The binding site on this cytotoxin from Thermodesulfobacteriota poses a mixed chemical problem. Its helices and strands present aromatic and aliphatic side chains among charged and polar ones, so a binder must cover nonpolar surface while compensating any polar groups it removes from water. All structures and binding effects described here are predicted by computation rather than measured.

Target sequence, possibly one domain of the protein: MKHRFTRRFEKAYARLPEDVKGLFDKKLNQFLQNPWYPSFRTKRIRSTGNVWEARLTKKYRFTFEINQDVIIFRNIGSHDIIDGEKD

Starting nanobody (VHH): QVQLQESGGGLVQAGGSLRLSCAASGNTFGINIMGWYRQAPGKERELVASIYRPGIKLYADSVKGRFTISRDNAKNTVYLQMNSLKPEDTAVYYCAAVEGSGDYSWGLYPSTIDYWGQGTQVTVSS

In silico complex, binder last:
Amino acid sequence: MKHRFTRRFEKAYARLPEDVKGLFDKKLNQFLQNPWYPSFRTKRIRSTGNVWEARLTKKYRFTFEINQDVIIFRNIGSHDIIDGEKD
Amino acid sequence: QVQLQESGGGLVQAGGSLRLSCAASGNTFGINIMGWYRQAPGKERELVASIYRPGIKLYADSVKGRFTISRDNAKNTVYLQMNSLKPEDTAVYYCAAVEGSGDYSWGLYPSTIDYWGQGTQVTVSS
């Protein structure tokens, strides 16, 4: 799928612990091939039109939207980033 | 307006290592992605690895764990450390660069690349 990283996502990624960055990088190609792979536990964020969350670890999530076969990465961080998507 | 120059290719035995370099010159201000593609005889050009401006890395599944992409921003240079080389890694390796941030399928569509290097041959003997 086509993809894009927002500046918000890039800034959030830069603040992550190095091991979490490495894990995201390691899983990125698998995610781009299949966002629905079971280990990502991908689900839509309720109260949003088309924003989704995916699980990286027990603590870390990232958010994205899919628009016309483009994955747009919106944010990455702890569980609290989900509340930021509802506005 | 951007020139890419690869170096470091060559002949190596299976299990060996090589390090590729790609220096970018010219008007590099707008380059957001740099990386490596490869093309074996009779095959399509395919992604090997890329590095995005904030440091996000993307690896093809076939090289994950064996290849490492890195960047020296002061020199506008990216490196590909290739370890545990296999005969199926034999190909011409091309440096690639993308300007701006559009809707790109960097991992899937070579047609989205703005600049290509001339390529460097890597040959892995068994």
């Amino acid at each position: 799928m086509k993809h894009r990283f927002t500046r918000r996502f890039e800034k959030a990624y830069a603040r992550l612990p190095e091991d979490v960055k490495g894990l995201f990088d390691k899983k990125l190609n698998q995610f781009l091939q299949n966002p629905w792979y079971p280990s990502f536990r991908t689900k839509r964020i309720r109260s949003t039109g088309n924003v989704w969350e995916a699980r990286l670890t027990k603590k870390y999530r990232f958010t994205f939207e899919i628009n016309q076969d483009v994955i747009i990465f919106r944010n990455i961080g702890s569980h609290d980033i989900i509340d930021g998507e509802k506005d | 307006q951007v020139q890419l120059q690869e170096s470091g290719g060559g002949l190596v035995q299976a299990g060996g290592s090589l390090r590729l370099s790609c220096a970018a010159s010219g008007n590099t201000f707008g380059i957001n992605i740099m990386g490596w593609y490869r093309q074996a005889p009779g095959k399509e050009r395919e992604l090997v690895a890329s590095i995005y401006r904030p440091g996000i890395k993307l690896y093809a599944d076939s090289v994950k764990g064996r290849f490492t992409i890195s960047r020296d921003n002061a020199k506008n240079t990216v490196y590909l450390q290739m370890n545990s080389l296999k005969p199926e890694d034999t190909a011409v390796y091309y440096c690639a660069a993308v300007e701006g941030s559009g809707d790109y399928s960097w991992g899937l569509y070579p047609s989205t690349i703005d600049y290509w290097g001339q390529g460097t041959q890597v040959t892995v003997s068994s």

Numbering is sequential along each chain, not by an antibody scheme, and residues belong to the binder unless labeled as the target's. Initially, CDR2 supplies most of the interface, with I56 and L58 against hydrophobic target residues, while framework D61 and K64 add hydrogen bonds. Each variant is made from and compared with the reference, the best design up to that point.

## Variant 1: Y52F+Y104F

Y52 in CDR2 hydrogen-bonds to target H3 and rests against target H3 and F5, while Y104 in CDR3 only grazes that histidine. With both replaced by phenylalanine, predicted affinity is far lower. F52 keeps the packing without the hydrogen bond, F104 meets target R4, and Y109 gains a bond to the target M1 backbone. The loss cannot be assigned to either missing hydroxyl alone.

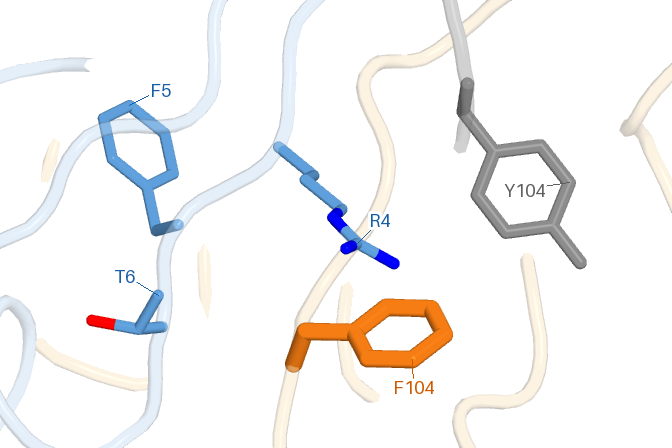
Y104F near target R4, F5 and T6, with the old binder superposed on the new pose (old side chain gray, new orange, target residues blue). Only one of the repeated predictions is pictured each time, with dashes for its possible hydrogen bonds; the text counts only contacts that most of the models share.

## Variant 2: G102Y+Y104I

In CDR3, G102 has no persistent target contact and Y104 lightly brushes target H3. The predicted effect is strongly negative. No reliable binding pose emerges, so contacts cannot explain the result.

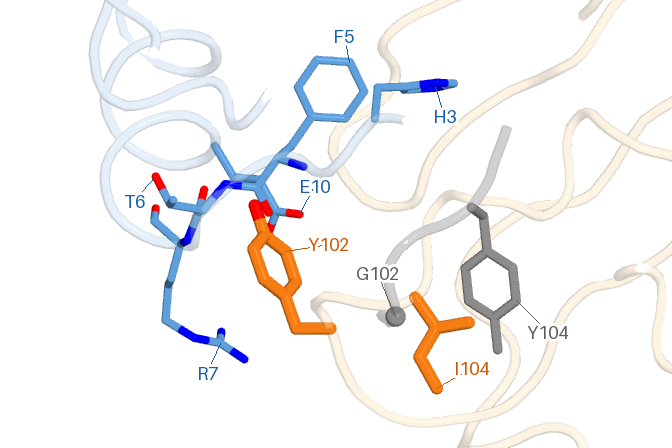
G102Y+Y104I superposed on the reference pose, near target H3, F5, R7 and E10.

## Variant 3: I56V+S105W

I56 in CDR2 sits among target F5, F9, Y13 and F24, whereas S105 in CDR3 scarcely reaches target H3. This pair is computed to be highly unfavorable, and the binder cannot be placed with confidence. Valine may underfill the aromatic cluster, or tryptophan may be too bulky for its position.

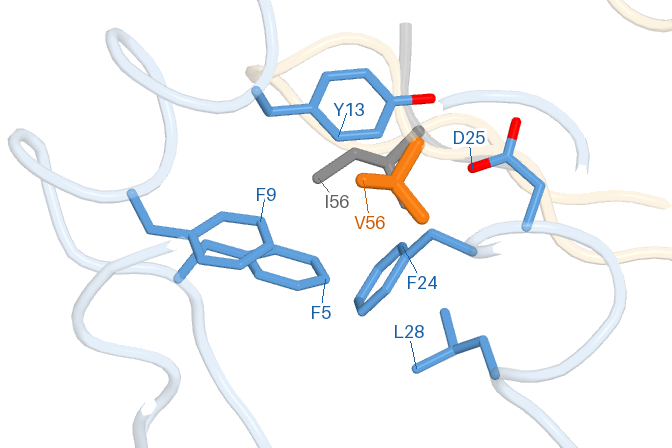
I56V among target F5, F9, Y13 and F24.

## Variant 4: S105F

S105, in marginal contact with target H3, is now mutated alone. Predicted affinity is lower, and the starting design remains the reference. F105 only skims target R4, which suggests that the ring adds bulk without finding a surface to cover.

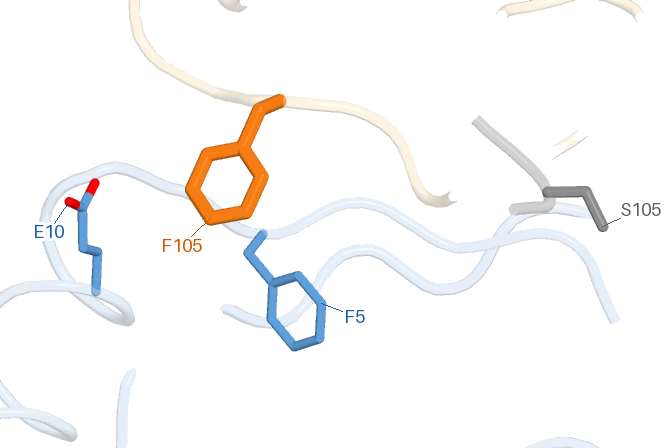
S105F near target F5 and E10, with the old binder superposed on the new pose.

## Variant 5: G30S+P54V

G30 in CDR1 makes no lasting target contact, and P54 in CDR2 lies against target E10. The predicted effect is positive, and both mutations enter the reference.

S30 remains off the interface and V54 still touches target E10, but contacts change elsewhere. D103 and S105 form backbone-to-backbone hydrogen bonds with target R7 and F5, respectively, and S105 also bonds to target E10. Y52 stops packing against target H3, as does I56 against target F24. Closer engagement of CDR3 plausibly accounts for the gain, although neither mutation can be credited separately.

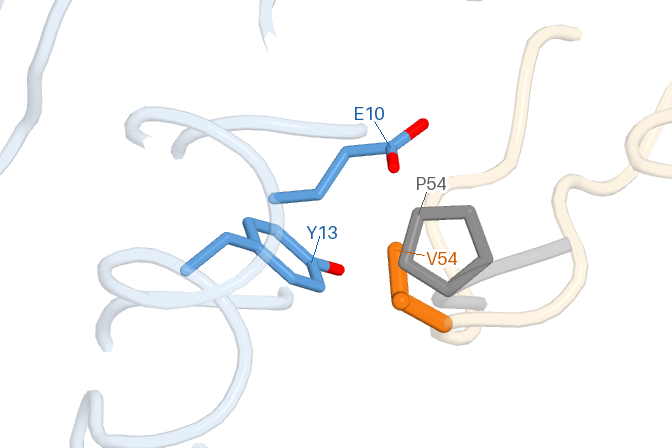
P54V beside target E10 and Y13.

## Variant 6: I33V

I33 in CDR1 has no stable contact with the target. Shortening it to valine is computed to be favorable, and the mutation is carried forward. V33 is also outside the interface, but Y104 gains a backbone hydrogen bond to target R7. The effect appears indirect, perhaps through the way CDR3 settles against the nanobody.

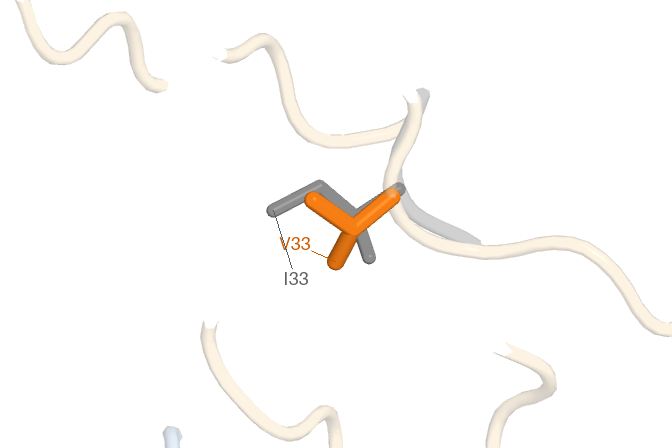
I33V, with no target residue near enough to be drawn.

## Variant 7: G55N+S105N

G55 in CDR2 grazes target Y13 and D25. S105 pairs with the backbone of target F5 and hydrogen-bonds to target R7 and E10. Predicted affinity is much lower for the double asparagine variant. Without a dependable pose the cause is uncertain, though either position may lack room for a larger residue.

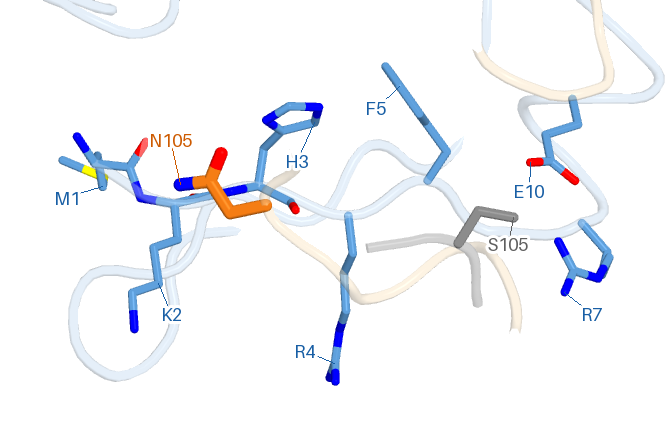
S105N superposed on the reference pose, near target F5, R7 and E10.

## Variant 8: G107K+Y109M

In CDR3, G107 pairs backbone to backbone with target H3. Y109 lies against target K2 and H3 and hydrogen-bonds to the target M1 and H3 backbones and the histidine side chain. The mutations have a large negative predicted effect. Neither new residue holds a target contact, and G102 and Y104 lose contacts too, although I56 regains target F24. Disturbing this end of CDR3 appears to loosen the wider loop.

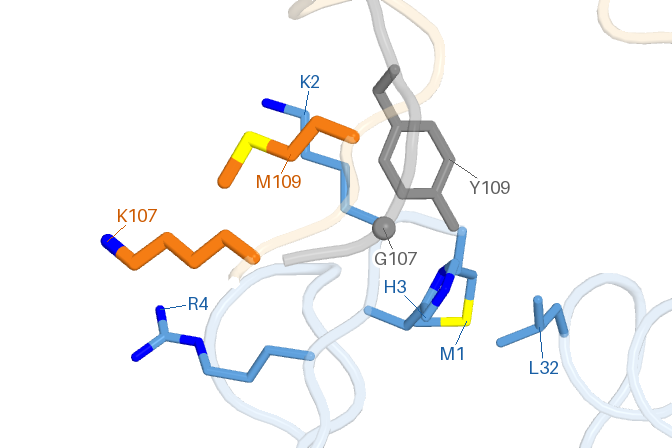
G107K+Y109M near target M1, K2, H3 and R4.

## Variant 9: L58I+S105P

L58 in CDR2 covers target L28, N29 and L32, while S105 bonds to target F5, R7 and E10. The combination is computed to be very unfavorable. The pose shifts, I58 no longer reaches target L32, and P105 touches target V70 in place of the serine's partners. D61 and G102 lose hydrogen bonds, and I56 exchanges target F9 for F24. Proline lacks an amide hydrogen and probably interrupts the backbone pairing, though altered branching at position 58 may contribute.

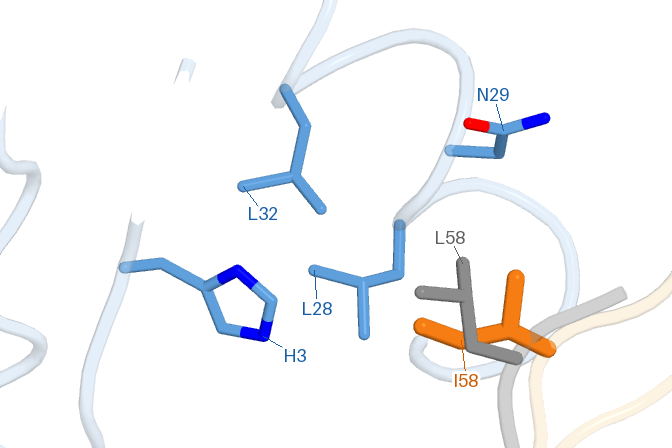
L58I beside target L28, N29 and L32.

## Variant 10: G100D

G100 in CDR3 makes only glancing contact with target R7. Predicted affinity is essentially unchanged, and the mutation is not kept. D100 forms a salt bridge with that arginine, but the cost of desolvating the charges may cancel the benefit.

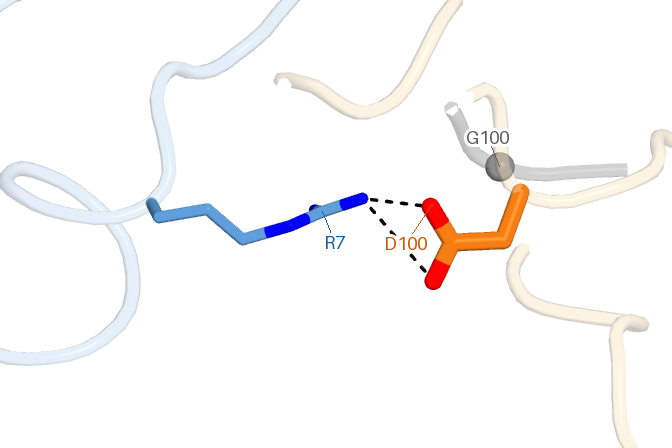
G100D beside target R7.

## Variant 11: Y52T+V98A

Y52 hydrogen-bonds to target H3 and touches target F5, while V98 in CDR3 has no sustained target contact. Predicted affinity is higher, and this variant becomes the reference. T52 retains the contact with target F5 but not the hydrogen bond. G55 gains a backbone hydrogen bond to target Y13, and I56 again reaches target F24. One or both smaller side chains may let CDR2 seat more closely on the aromatic cluster.

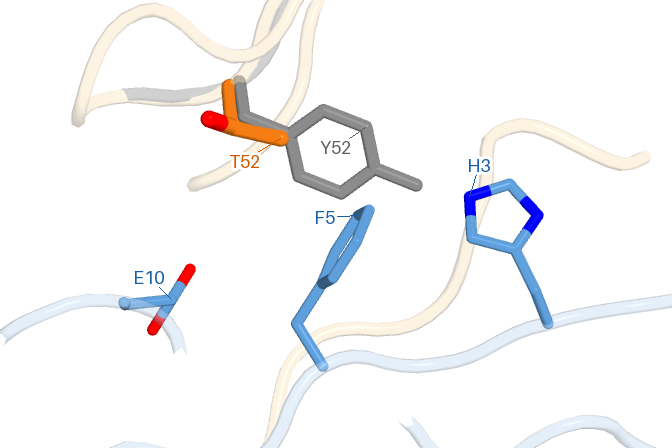
Y52T near target H3, F5 and E10.

## Variant 12: S101Q+G107T

S101 in CDR3 makes a backbone hydrogen bond to target R7, and G107 pairs with the target H3 backbone. The predicted effect is sharply negative. Q101 hardly contacts the arginine. T107 bonds to the backbone of target H3 and packs against that residue, while Y109 loses its packing there and Y104 picks up target I72. The lost arginine bond or crowding by threonine could be responsible.

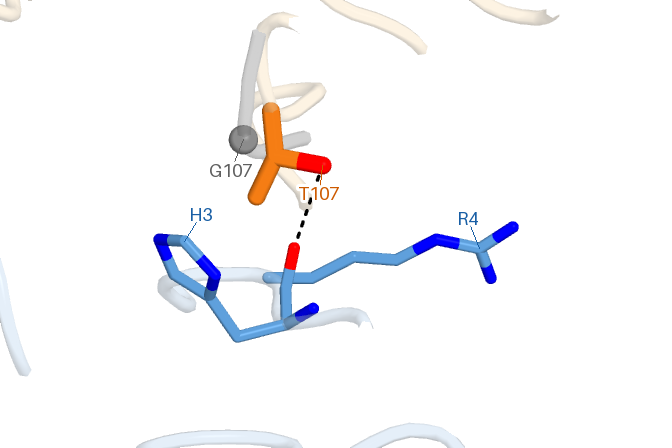
G107T beside target H3 and R4.

## Variant 13: G55S+Y104N

G55 makes a backbone hydrogen bond to target Y13. Y104 makes one to target R7 and also leans on target R4. These mutations are computed to be strongly unfavorable, and no trustworthy pose is available to explain why. Position 55 may need glycine's conformational freedom, or position 104 its tyrosine.

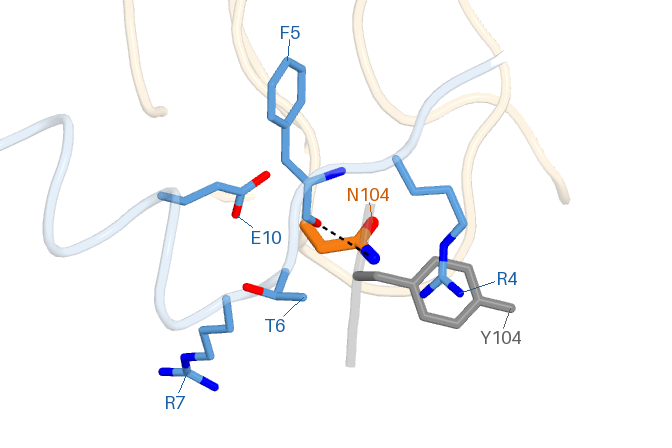
Y104N near target R4, T6 and R7.

## Variant 14: S105K+Y109W

S105 bonds to target F5, R7 and E10, and Y109 engages target M1, K2 and H3. Predicted affinity is far lower. K105 keeps the backbone pairing and touches target E10, but loses the serine's other hydrogen bonds and forms no salt bridge. W109 covers the tyrosine's partners and still bonds to the histidine side chain, yet loses the bonds to the target backbone. Added packing seems a poor substitute for well-placed polar contacts.

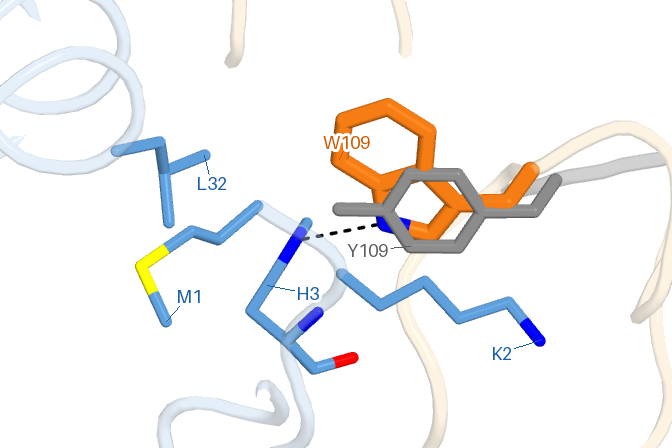
Y109W near target M1, K2, H3 and L32.

## Variant 15: G102A+Y109E

G102 makes a backbone hydrogen bond to target R7, while Y109 lies along the target's N-terminal residues. The predicted effect is about neutral, so the reference stands. A102 preserves its bond. E109 still touches target K2 and bonds to the backbone and side chain of target H3, though not to target M1. W106 loses target V70, and S111 its bond to target K2. Hydrogen bonding to the histidine may matter more at position 109 than an aromatic ring.

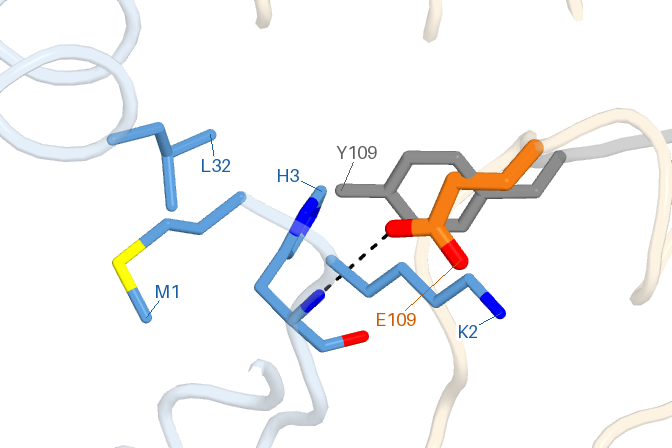
Y109E near target M1, K2, H3 and L32.

## Variant 16: W106Y+I113V

In CDR3, W106 rests on target R4 and V70, and I113 has no regular target contact. Predicted affinity stays about the same, and neither mutation is retained. Y106 keeps only the arginine contact, while S105 gains packing against target F5. The contact with target V70 therefore appears dispensable or readily offset.

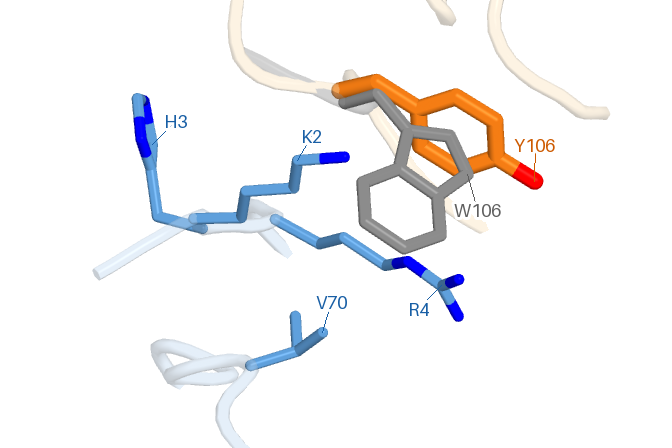
W106Y near target R4 and V70.

## Final design and site preferences

The best design is variant 11, which carries G30S+I33V+Y52T+P54V+V98A. Its predicted affinity is far higher than that of the starting nanobody, and its interface is modelled with confidence.

Final sequence: QVQLQESGGGLVQAGGSLRLSCAASGNTFSINVMGWYRQAPGKERELVASITRVGIKLYADSVKGRFTISRDNAKNTVYLQMNSLKPEDTAVYYCAAAEGSGDYSWGLYPSTIDYWGQGTQVTVSS

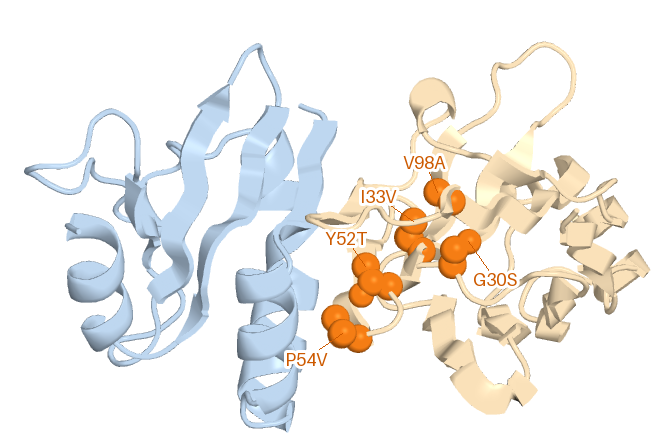
The final complex, with the target pale blue, the binder pale orange and side chains that differ from the start as orange spheres.

The predictions favor an interface shared between two loops. In CDR2, aliphatic I56 fills the cluster of target F5, F9, Y13 and F24, and L58 covers target L28 and L32, with compact T52, V54 and G55 nearby. K57, Y59, D61 and K64 add hydrogen bonds along the target helix from D25 to Q33.

CDR3 works largely through its backbone: residues 101 to 104 hold target R7, while S105 and G107 pair with the target's N-terminal strand. The favored side chains are a small hydroxyl at 105, glycine at 107, tyrosine at 104, an aromatic ring at 106, and a group at 109 that can bond to both the backbone and side chain of target H3. Most of these preferences are inferred from paired mutations and remain tentative.

The predictions argue against bulk or proline at 105 and against added side chains at 55 or 107, and they give no reward for a salt bridge from position 100. They favor modest or smaller residues beside and behind the interface, which appear to let both loops settle against the target.